# Substitutions in an antibody Fv against Sulfolobaceae ubiquitin

The target is ubiquitin from Sulfolobaceae: MVEVRFKGPLSQFFGASVSVQDCGEVSELLAKLDKGGTLTKEGKIRPGLLVLINGKDWRLHLGPVGLTDIVEVIPVNHGG

The starting Fv, numbered sequentially along each chain, is: VH: QVQLVQSGAELKKPGSSVKVSCKASGYTLTEHAMNWVKQAPGQGLEWIGRIDPKKNEIHYNQDFKDKATLTVDKSTNTAYMELSSLRSEDTAVYYCARLGLDGLADWGQGTLVTVSS VL: DIQMTQSPSTLSASVGDRVTITCKASENDFNILSWYQQKPGKAPKLLIYGDDKLQTGVPSRFSGSGSGTDFTLTISSLQPDDFATYYCGQTVWIPYTFGQGTKVEVK

In silico complex, binder last:
Amino acid sequence: MVEVRFKGPLSQFFGASVSVQDCGEVSELLAKLDKGGTLTKEGKIRPGLLVLINGKDWRLHLGPVGLTDIVEVIPVNHGG
Amino acid sequence: QVQLVQSGAELKKPGSSVKVSCKASGYTLTEHAMNWVKQAPGQGLEWIGRIDPKKNEIHYNQDFKDKATLTVDKSTNTAYMELSSLRSEDTAVYYCARLGLDGLADWGQGTLVTVSS
Amino acid sequence: DIQMTQSPSTLSASVGDRVTITCKASENDFNILSWYQQKPGKAPKLLIYGDDKLQTGVPSRFSGSGSGTDFTLTISSLQPDDFATYYCGQTVWIPYTFGQGTKVEVK
């Protein structure tokens, strides 16, 4: 089960976390969880979201998300 | 069909208080957060606050934290906003608005509150 | 707090014109915008949610676009019913905020 944790204002849309039985690329996983285009647009993660897989930027993760991985989705609240 | 019906216009003296009601039909009040919005004469929209009855959470705009009090009565499916210590600057139309997934999907008809001496 | 800046503040147009209204969020690259129409004496009406999705019953001449900090409402061919004031708004970051409004009036 992949655990997806939603931080900040996203928890109002999705709750604090969800567990997903499916594996795959993180962008596809988020598109499946999405409600009203809150996480993705045209299959791409929305700008301003920091997506971490096991604490590291998702782009550093090789291959699909595994069943024991933890995905965190964090909207950045300032441009620092 | 979602409908939000607000109480009628109020004429108040400075220093008094007013309680505006917003009766919901077509959904259960606890299913979505209720928001309140101020529109002063000839002006834009200003968010006052939000009450989430399911989570027992209330969030206020800092500018209204000492002015507005938000409550709900689940038994009558009605939300309330009370404005205290009324001043002339509080003269406005006040709206309740239901938070949908991505925005304020349903609005009450508005309640004019006029504060004059 | 997120400031929502609309342009223009007032727009004079004729029936049949293409109308474009812009909205810029002052900070944060993650924003989700709604657009509202308001006529005198009436409550605002949701037109567009999720940046670009039409609310039920809204004519297809209305469209939304943009993401991040820069957003646009377009009316492809202005109709008499479209003379009104338009607001953008965000309900992601507390406090929720609206643009100052764009009045679309007869040329």
């Amino acid at each position: 089960m992949v655990e997806v944790r939603f931080k900040g204002p996203l928890s109002q849309f999705f709750g604090a976390s969800v567990s997903v039985q499916d594996c795959g690329e993180v962008s596809e996983l988020l598109a499946k969880l999405d409600k009203g285009g809150t996480l993705t647009k045209e299959g791409k993660i929305r700008p301003g979201l920091l997506v971490l897989i096991n604490g590291k930027d998702w782009r550093l993760h090789l291959g699909p998300v595994g069943l024991t991985d933890i995905v965190e989705v964090i909207p950045v609240n300032h441009g620092g | 069909q979602v409908q939000l019906v607000q109480s009628g216009a109020e004429l108040k003296k400075p220093g008094s208080s007013v309680k505006v009601s917003c009766k919901a039909s077509g959904y259960t009040l606890t299913e979505h957060a209720m928001n309140w919005v101020k529109q002063a004469p000839g002006q834009g929209l200003e968010w006052i606050g939000r009450i989430d009855p399911k989570k027992n959470e209330i969030h206020y705009n800092q500018d209204f934290k000492d002015k507005a009090t938000l409550t709900v009565d689940k038994s009558t499916n009605t939300a309330y906003m009370e404005l205290s210590s009324l001043r002339s600057e509080d003269t406005a139309v006040y709206y309740c608005a239901r938070l949908g997934l991505d925005g304020l999907a349903d609005w009450g008809q508005g309640t004019l509150v006029t504060v004059s001496s | 707090d997120i400031q929502m800046t609309q342009s223009p503040s007032t727009l004079s147009a004729s029936v049949g014109d293409r109308v474009t209204i812009t909205c810029k969020a002052s900070e944060n690259d993650f924003n989700i915008l709604s657009w509202y129409q308001q006529k005198p004496g009436k409550a605002p009406k949701l037109l567009i949610y999720g940046d670009d999705k039409l609310q039920t019953g809204v004519p297809s001449r209305f469209s939304g676009s943009g993401s991040g900090t820069d957003f646009t409402l377009t009316i492809s061919s202005l109709q008499p019913d479209d003379f009104a004031t338009y607001y953008c708004g965000q309900t992601v970051w507390i406090p929720y905020t609206f643009g100052q409004g764009t009045k679309v009036e007869v040329k």

Every structure and binding outcome here is a computed prediction, not a measurement.

## 1. Light N28L + D52M

The starting design is our reference. Light Asn28 (CDR-L1) rests against target Asn77 and hydrogen-bonds to the His78 backbone, while light Asp52 (CDR-L2) forms a salt bridge with target Lys41. The predicted consequence of N28L + D52M is greatly weakened binding.

No reliable pose emerges. Hydrophobic side chains cannot replace either polar interaction, though we cannot tell which loss matters more.

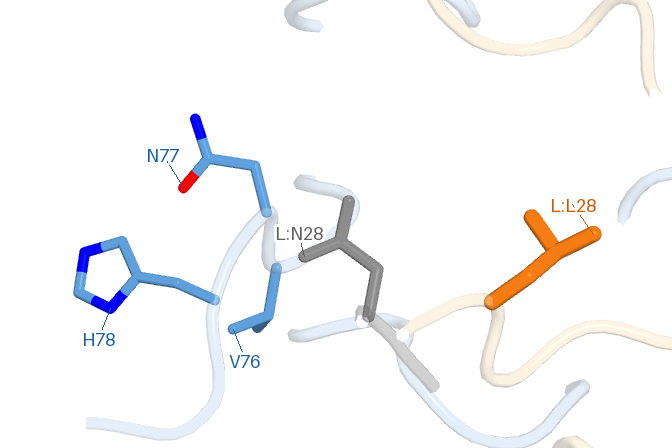
Light N28L is overlaid on the reference pose near target Val76, Asn77 and His78, with the old side chain gray, the new orange and the target blue. The close-ups each come from a single predicted structure, whose polar contacts are dashed; the description keeps to bonds found in a majority of the models.

## 2. Light E27N + G50L

Light Glu27 (CDR-L1) has no stable target contact, and light Gly50 (CDR-L2) only grazes target Gly36 and Arg46. If we introduce E27N + G50L, the model gives tighter binding, and this variant becomes the reference.

Leu50 packs against target Gly36, and Asn27 brushes the target's tail, His78 to Gly80. Leucine plausibly fills space that glycine leaves empty, but the two substitutions share the credit.

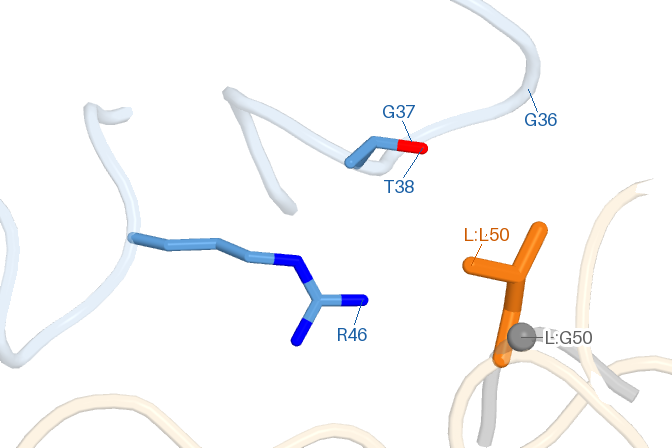
Light G50L is shown with target Gly36, Gly37, Thr38 and Arg46.

## 3. Heavy K55Y + light N27E

Heavy Lys55 (CDR-H2) skims target Ser11 and Gln12, and light Asn27 skims the target's tail. In predicted binding, K55Y + N27E greatly underperforms the reference.

The model finds no convincing pose. The starting design docks with Glu27, which casts some suspicion on the bulky tyrosine, but neither substitution is isolated.

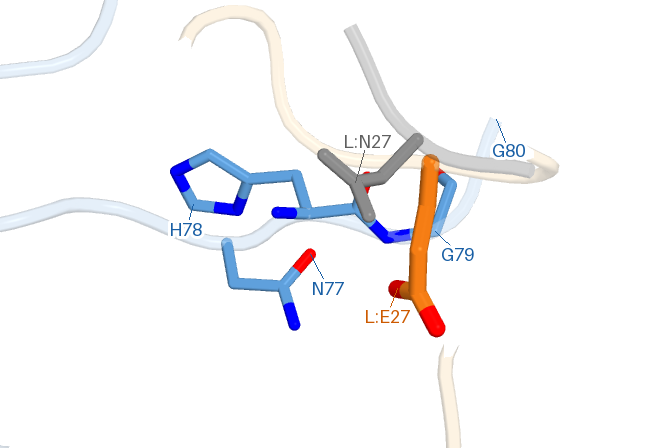
Light N27E is overlaid on the reference pose beside target Asn77 to Gly80.

## 4. Light N27S + D29Q

Light Asn27 lies by the target's tail, and light Asp29, also in CDR-L1, lightly touches target Pro47, Gly48 and His78. For the N27S + D29Q variant, the predicted strength of binding shrinks sharply.

The pose is uncertain, and such faint contacts do not explain the drop. One or both residues may help shape the loop.

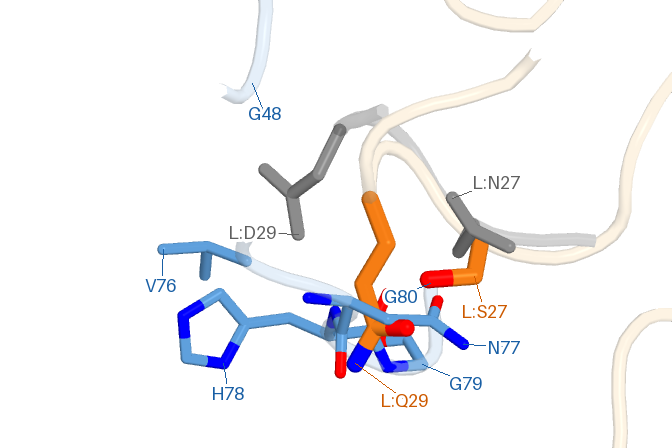
Light N27S + D29Q is overlaid on the reference pose near target Gly48 and Val76 to Gly80.

## 5. Light W93D

Light Trp93 (CDR-L3) packs against target Pro9, Pro75 and Asn77. With W93D applied, predicted binding is greatly reduced.

No dependable pose remains, and here a single substitution is responsible. A broad aromatic ring suits proline surfaces, whereas a small charged aspartate probably covers them poorly and is costly to bury.

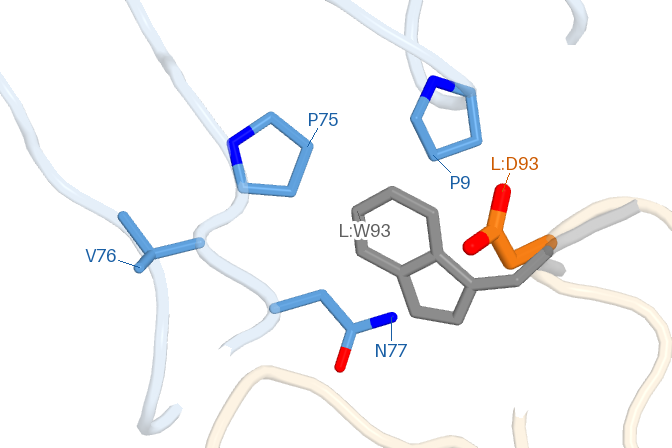
Light W93D is overlaid on the reference pose with target Pro9, Pro75, Val76 and Asn77.

## 6. Light K53N

Light Lys53 (CDR-L2) just reaches target Gly36. Benchmarked against the reference, K53N ranks about equally for predicted binding and is not kept.

Asn53 packs on target Gly36 and hydrogen-bonds to its backbone. Light Asn31 gains a backbone hydrogen bond to target Arg46, while light Gly66 loses one to target Lys41. The gains and the loss may cancel.

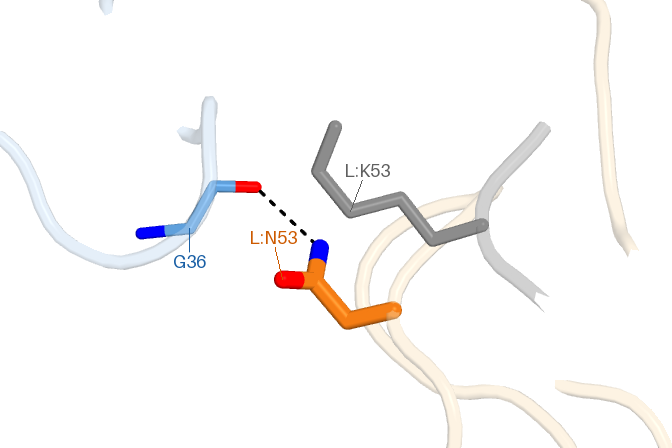
Light K53N is shown beside target Gly36.

## 7. Heavy T28S

Heavy Thr28 (CDR-H1) makes no lasting contact with the target. The predicted consequence of T28S is essentially preserved binding, and the reference stays.

Serine is also out of contact, so losing a methyl group probably matters little. Elsewhere, light Asn28 gains a hydrogen bond to target Asn77 without evident benefit.

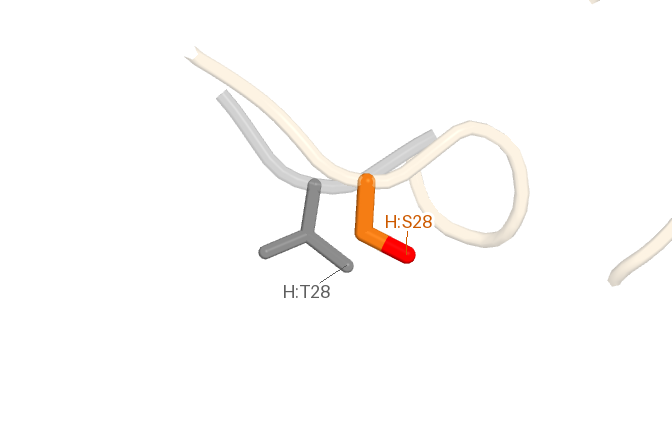
Heavy T28S is shown with no target residue close enough to draw.

## 8. Light N27E + I32P

Light Asn27 brushes the target's tail, while light Ile32 (CDR-L1) packs against target Thr38 and Arg46. If we introduce N27E + I32P, we see much looser binding in the model.

The variant has no trustworthy pose. Proline restricts the backbone and may distort the loop, although Glu27 could also contribute.

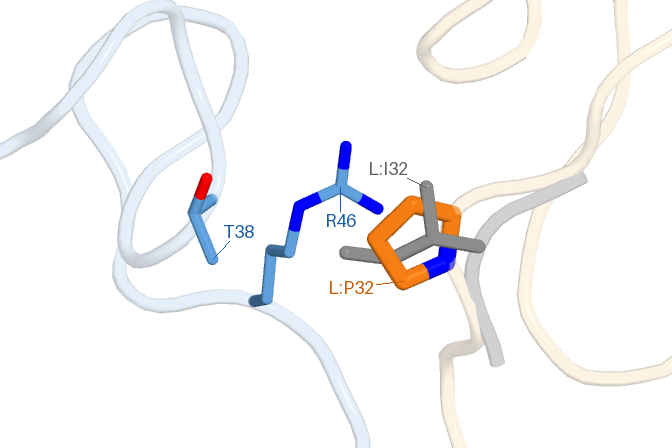
Light I32P is overlaid on the reference pose near target Thr38 and Arg46.

## 9. Heavy L104K

Heavy Leu104 (CDR-H3) has no persistent target contact. L104K outperforms the reference in predicted binding and replaces it.

Lys104 does not engage the target either. However, nearby heavy Leu101 now packs against target Pro9, Leu10 and Phe13, while light Ile32 loses contact with target Arg46. The effect seems indirect, perhaps a shift of CDR-H3 that seats Leu101 on this hydrophobic patch.

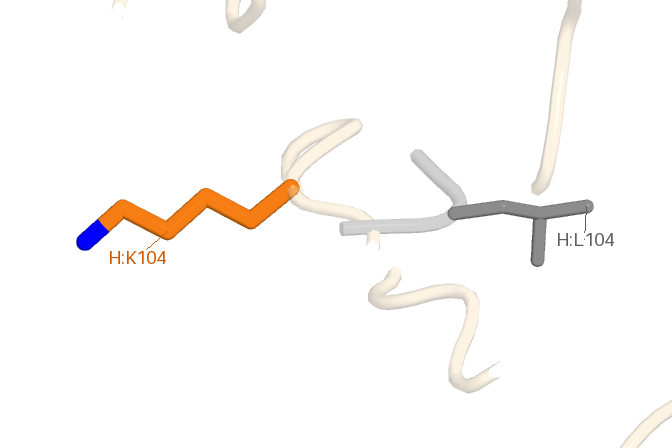
Heavy L104K is shown with the Leu104 binder overlaid on the variant's pose and no target residue within drawing range.

## 10. Light I32P + V92K

Light Ile32 rests on target Thr38, and light Val92 (CDR-L3) on target Pro9. For the I32P + V92K variant, computed binding strength falls steeply.

No credible pose is found. Both variants containing Pro32 behave this way, but a lysine charge against target Pro9 is another plausible cause.

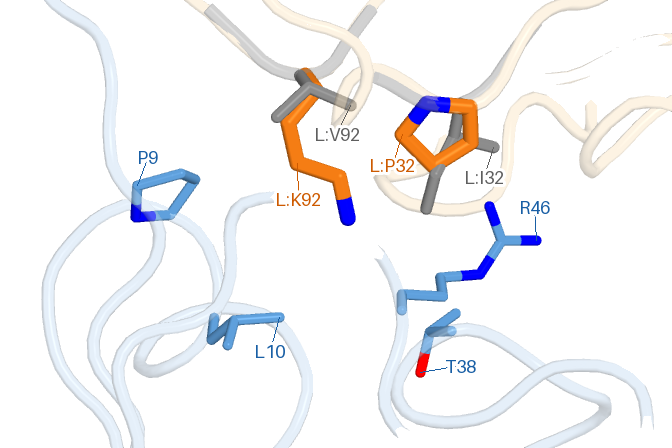
Light I32P + V92K is overlaid on the reference pose with target Pro9, Leu10, Thr38 and Arg46.

## 11. Light F30L + L50F

Light Phe30 (CDR-L1) nestles among target Leu10, Arg46, Gly48, Leu49 and Pro75, and its backbone hydrogen-bonds to that of target Val76. Light Leu50 now lies along target Gly36, Gly37 and Thr38. With F30L + L50F applied, binding is expected to be much reduced.

The model cannot place this variant with confidence. Leucine may underfill the first site, phenylalanine may crowd the second, or both.

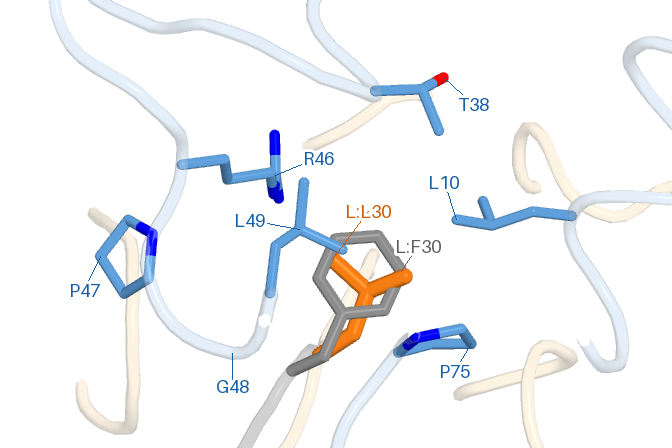
Light F30L is shown among target Leu10, Thr38, Arg46 to Leu49 and Pro75.

## 12. Light F30L + L50W

The same light residues change: Phe30 in its hollow and Leu50 on the target's Gly36 to Thr38 loop. Benchmarked against the reference, F30L + L50W ranks far lower for predicted binding.

Again the pose is unresolved. Tryptophan may be too large for the loop, but Leu30 is common to both variants and could be responsible.

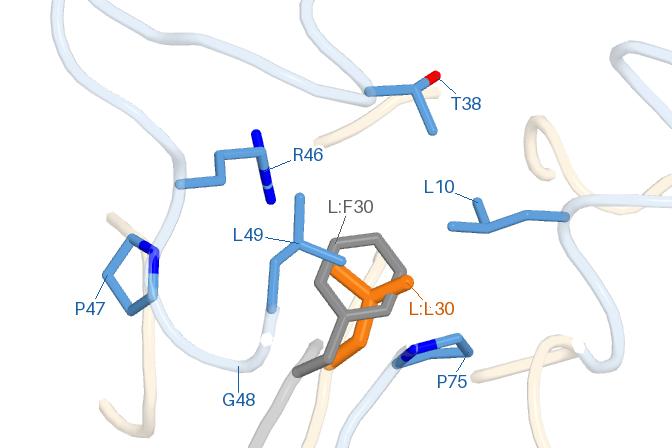
Light F30L is shown with target Leu10, Thr38, Arg46 to Leu49 and Pro75.

## 13. Light F30T + L50E

Here polar residues replace light Phe30 and Leu50, which both pack against the target. The predicted consequence of F30T + L50E is severely weakened binding.

No firm pose results. Threonine offers little of the ring's surface, and glutamate puts a charge against an uncharged stretch of the target. Either could account for the loss.

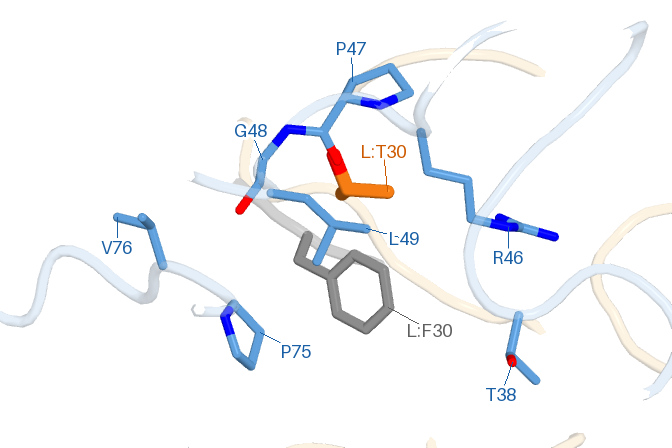
Light F30T is overlaid on the reference pose near target Thr38, Arg46 to Leu49, Pro75 and Val76.

## 14. Light I32N

Light Ile32 packs against target Thr38. If we introduce I32N, the prediction is looser binding.

Asn32 hydrogen-bonds to target Arg46 but no longer packs on Thr38. Heavy Leu101 also loses target Thr38, and light Phe30 loses target Leu10 and Arg46. Isoleucine apparently supports its neighbors' packing, which the new hydrogen bond does not repay.

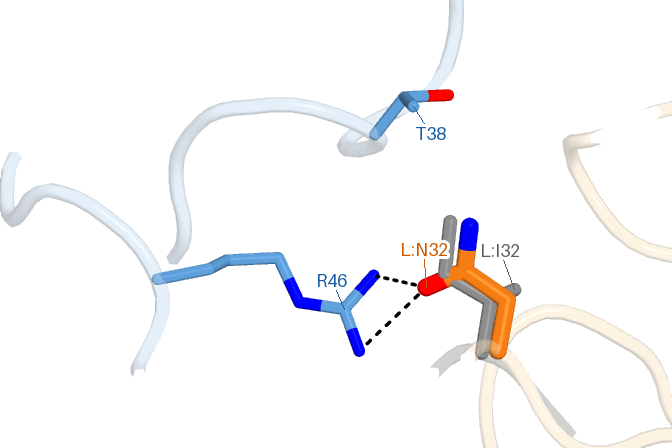
Light I32N is shown with target Thr38 and Arg46.

## 15. Light L50F

Light Leu50 covers target Gly36, Gly37 and Thr38. In predicted binding, L50F greatly underperforms the reference.

Phe50 keeps target Gly36 and Thr38 but loses Gly37, and both heavy Leu101 and light Ile32 come off target Thr38. The rigid ring probably displaces its neighbors. Since L50F alone is so costly, variant 11 cannot establish the cost of F30L.

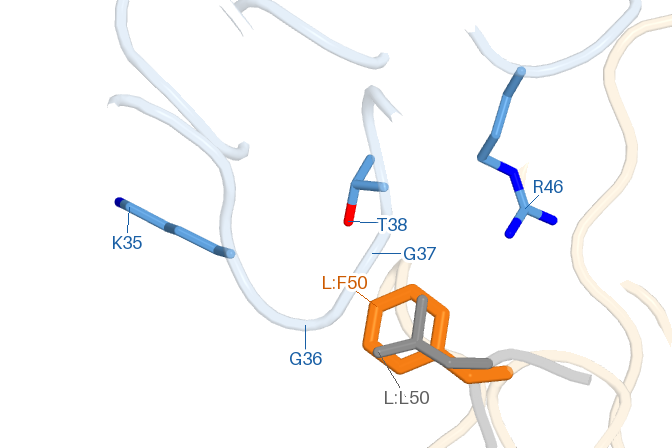
Light L50F is shown against target Lys35 to Thr38 and Arg46.

## 16. Light D51S

Light Asp51 (CDR-L2) forms salt bridges with target Lys41 and Arg46. For the D51S variant, the modeled strength of binding shrinks.

Ser51 makes no stable target contact, and light Leu50 slips off target Gly36. A short, neutral side chain presumably cannot hold the loop against these positive charges.

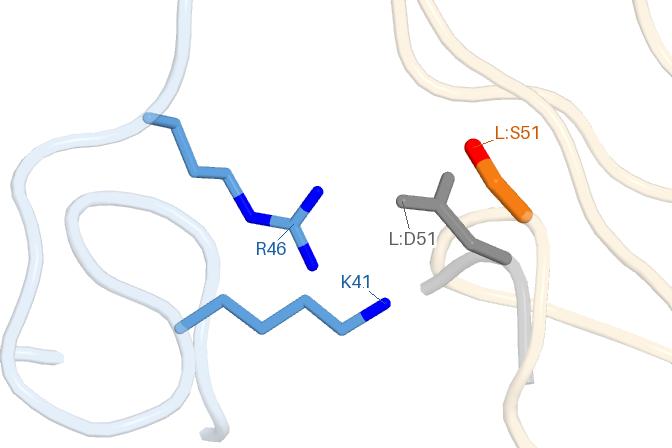
Light D51S is shown with target Lys41 and Arg46.

## 17. Light L50Y

We return to light Leu50, on target Gly36 to Thr38. With L50Y applied, predicted binding is greatly reduced.

Tyr50 keeps that packing and adds hydrogen bonds to target Thr38 and the Lys35 backbone, while light Ile32 regains target Arg46. However, heavy Leu101 loses target Leu10 and Thr38, and heavy Asp102 loses target Phe13. As with phenylalanine, the ring seems to disturb CDR-H3, outweighing its local gains.

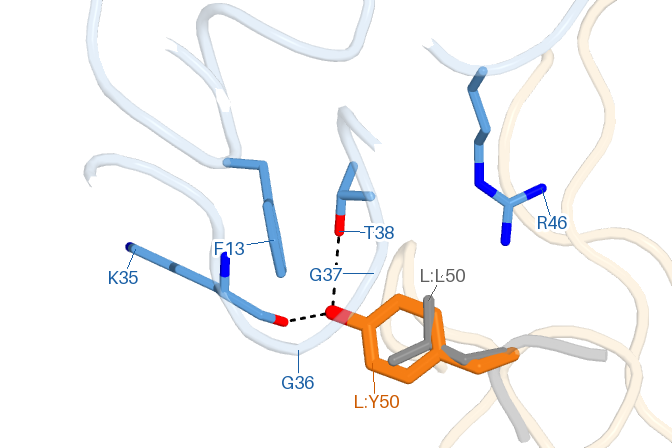
Light L50Y is shown with target Phe13, Lys35 to Thr38 and Arg46.

## 18. Light N27K

Light Asn27 only grazes target Asn77 in this reference. Benchmarked against it, N27K ranks about equally for predicted binding and is not adopted.

Lys27 brushes target His78 and Gly79. Neither side chain engages closely, which probably explains the tolerance.

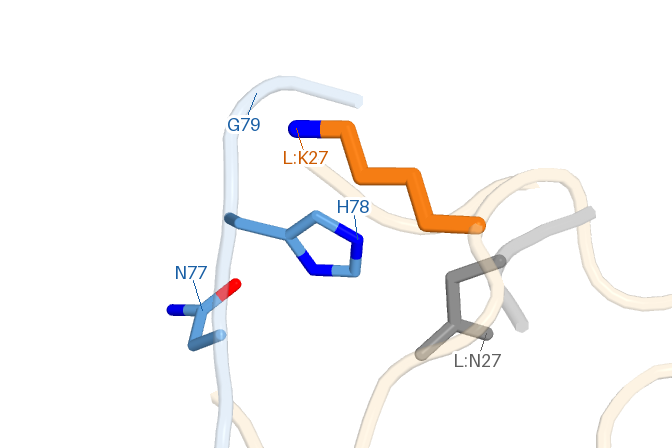
Light N27K is shown near target Asn77, His78 and Gly79.

## What this target wants

The best design is variant 9, carrying light E27N + G50L and heavy L104K: VH: QVQLVQSGAELKKPGSSVKVSCKASGYTLTEHAMNWVKQAPGQGLEWIGRIDPKKNEIHYNQDFKDKATLTVDKSTNTAYMELSSLRSEDTAVYYCARLGLDGKADWGQGTLVTVSS VL: DIQMTQSPSTLSASVGDRVTITCKASNNDFNILSWYQQKPGKAPKLLIYLDDKLQTGVPSRFSGSGSGTDFTLTISSLQPDDFATYYCGQTVWIPYTFGQGTKVEVK

It is predicted to bind far better than the starting design, with a moderately confident interface.

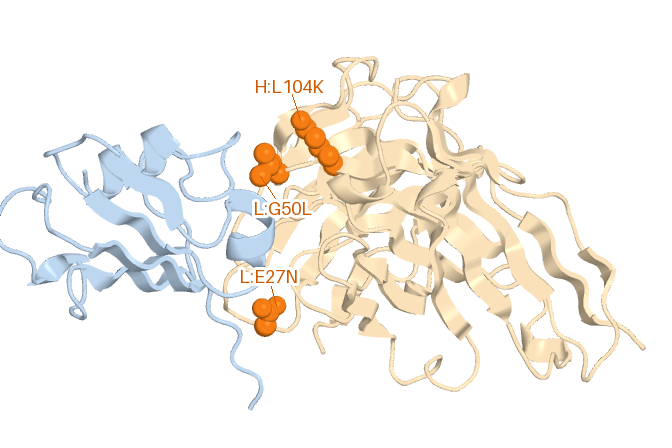
The final complex shows the target in pale blue, the binder in pale orange and the substituted side chains as orange spheres.

The predictions favor hydrophobic cover around target Pro9, Leu10, Phe13 and Pro75, supplied by light Trp93, Val92 and Phe30 and heavy Leu101. Of these, only Trp93 is tested alone. Heavy Lys104 appears to help by positioning Leu101. Along target Gly36 to Thr38, the preference is for aliphatic side chains, light Leu50 and Ile32.

Target Lys41 and Arg46 favor a negative charge at light 51, with light Asp52 also pairing with Lys41. Polar contacts complete the modeled interface: light Asp29 hydrogen-bonds to target His78, and heavy Arg50 to target Gln12. Light 27 tolerates lysine, light 53 asparagine and heavy 28 serine.

The predictions argue against aromatic rings at light 50, aspartate at light 93, serine at light 51 and asparagine at light 32. Proline at light 32 and smaller residues at light 30 are also suspect, though seen only in combinations. Extra hydrogen bonds do not pay here when they come at the expense of neighboring packing.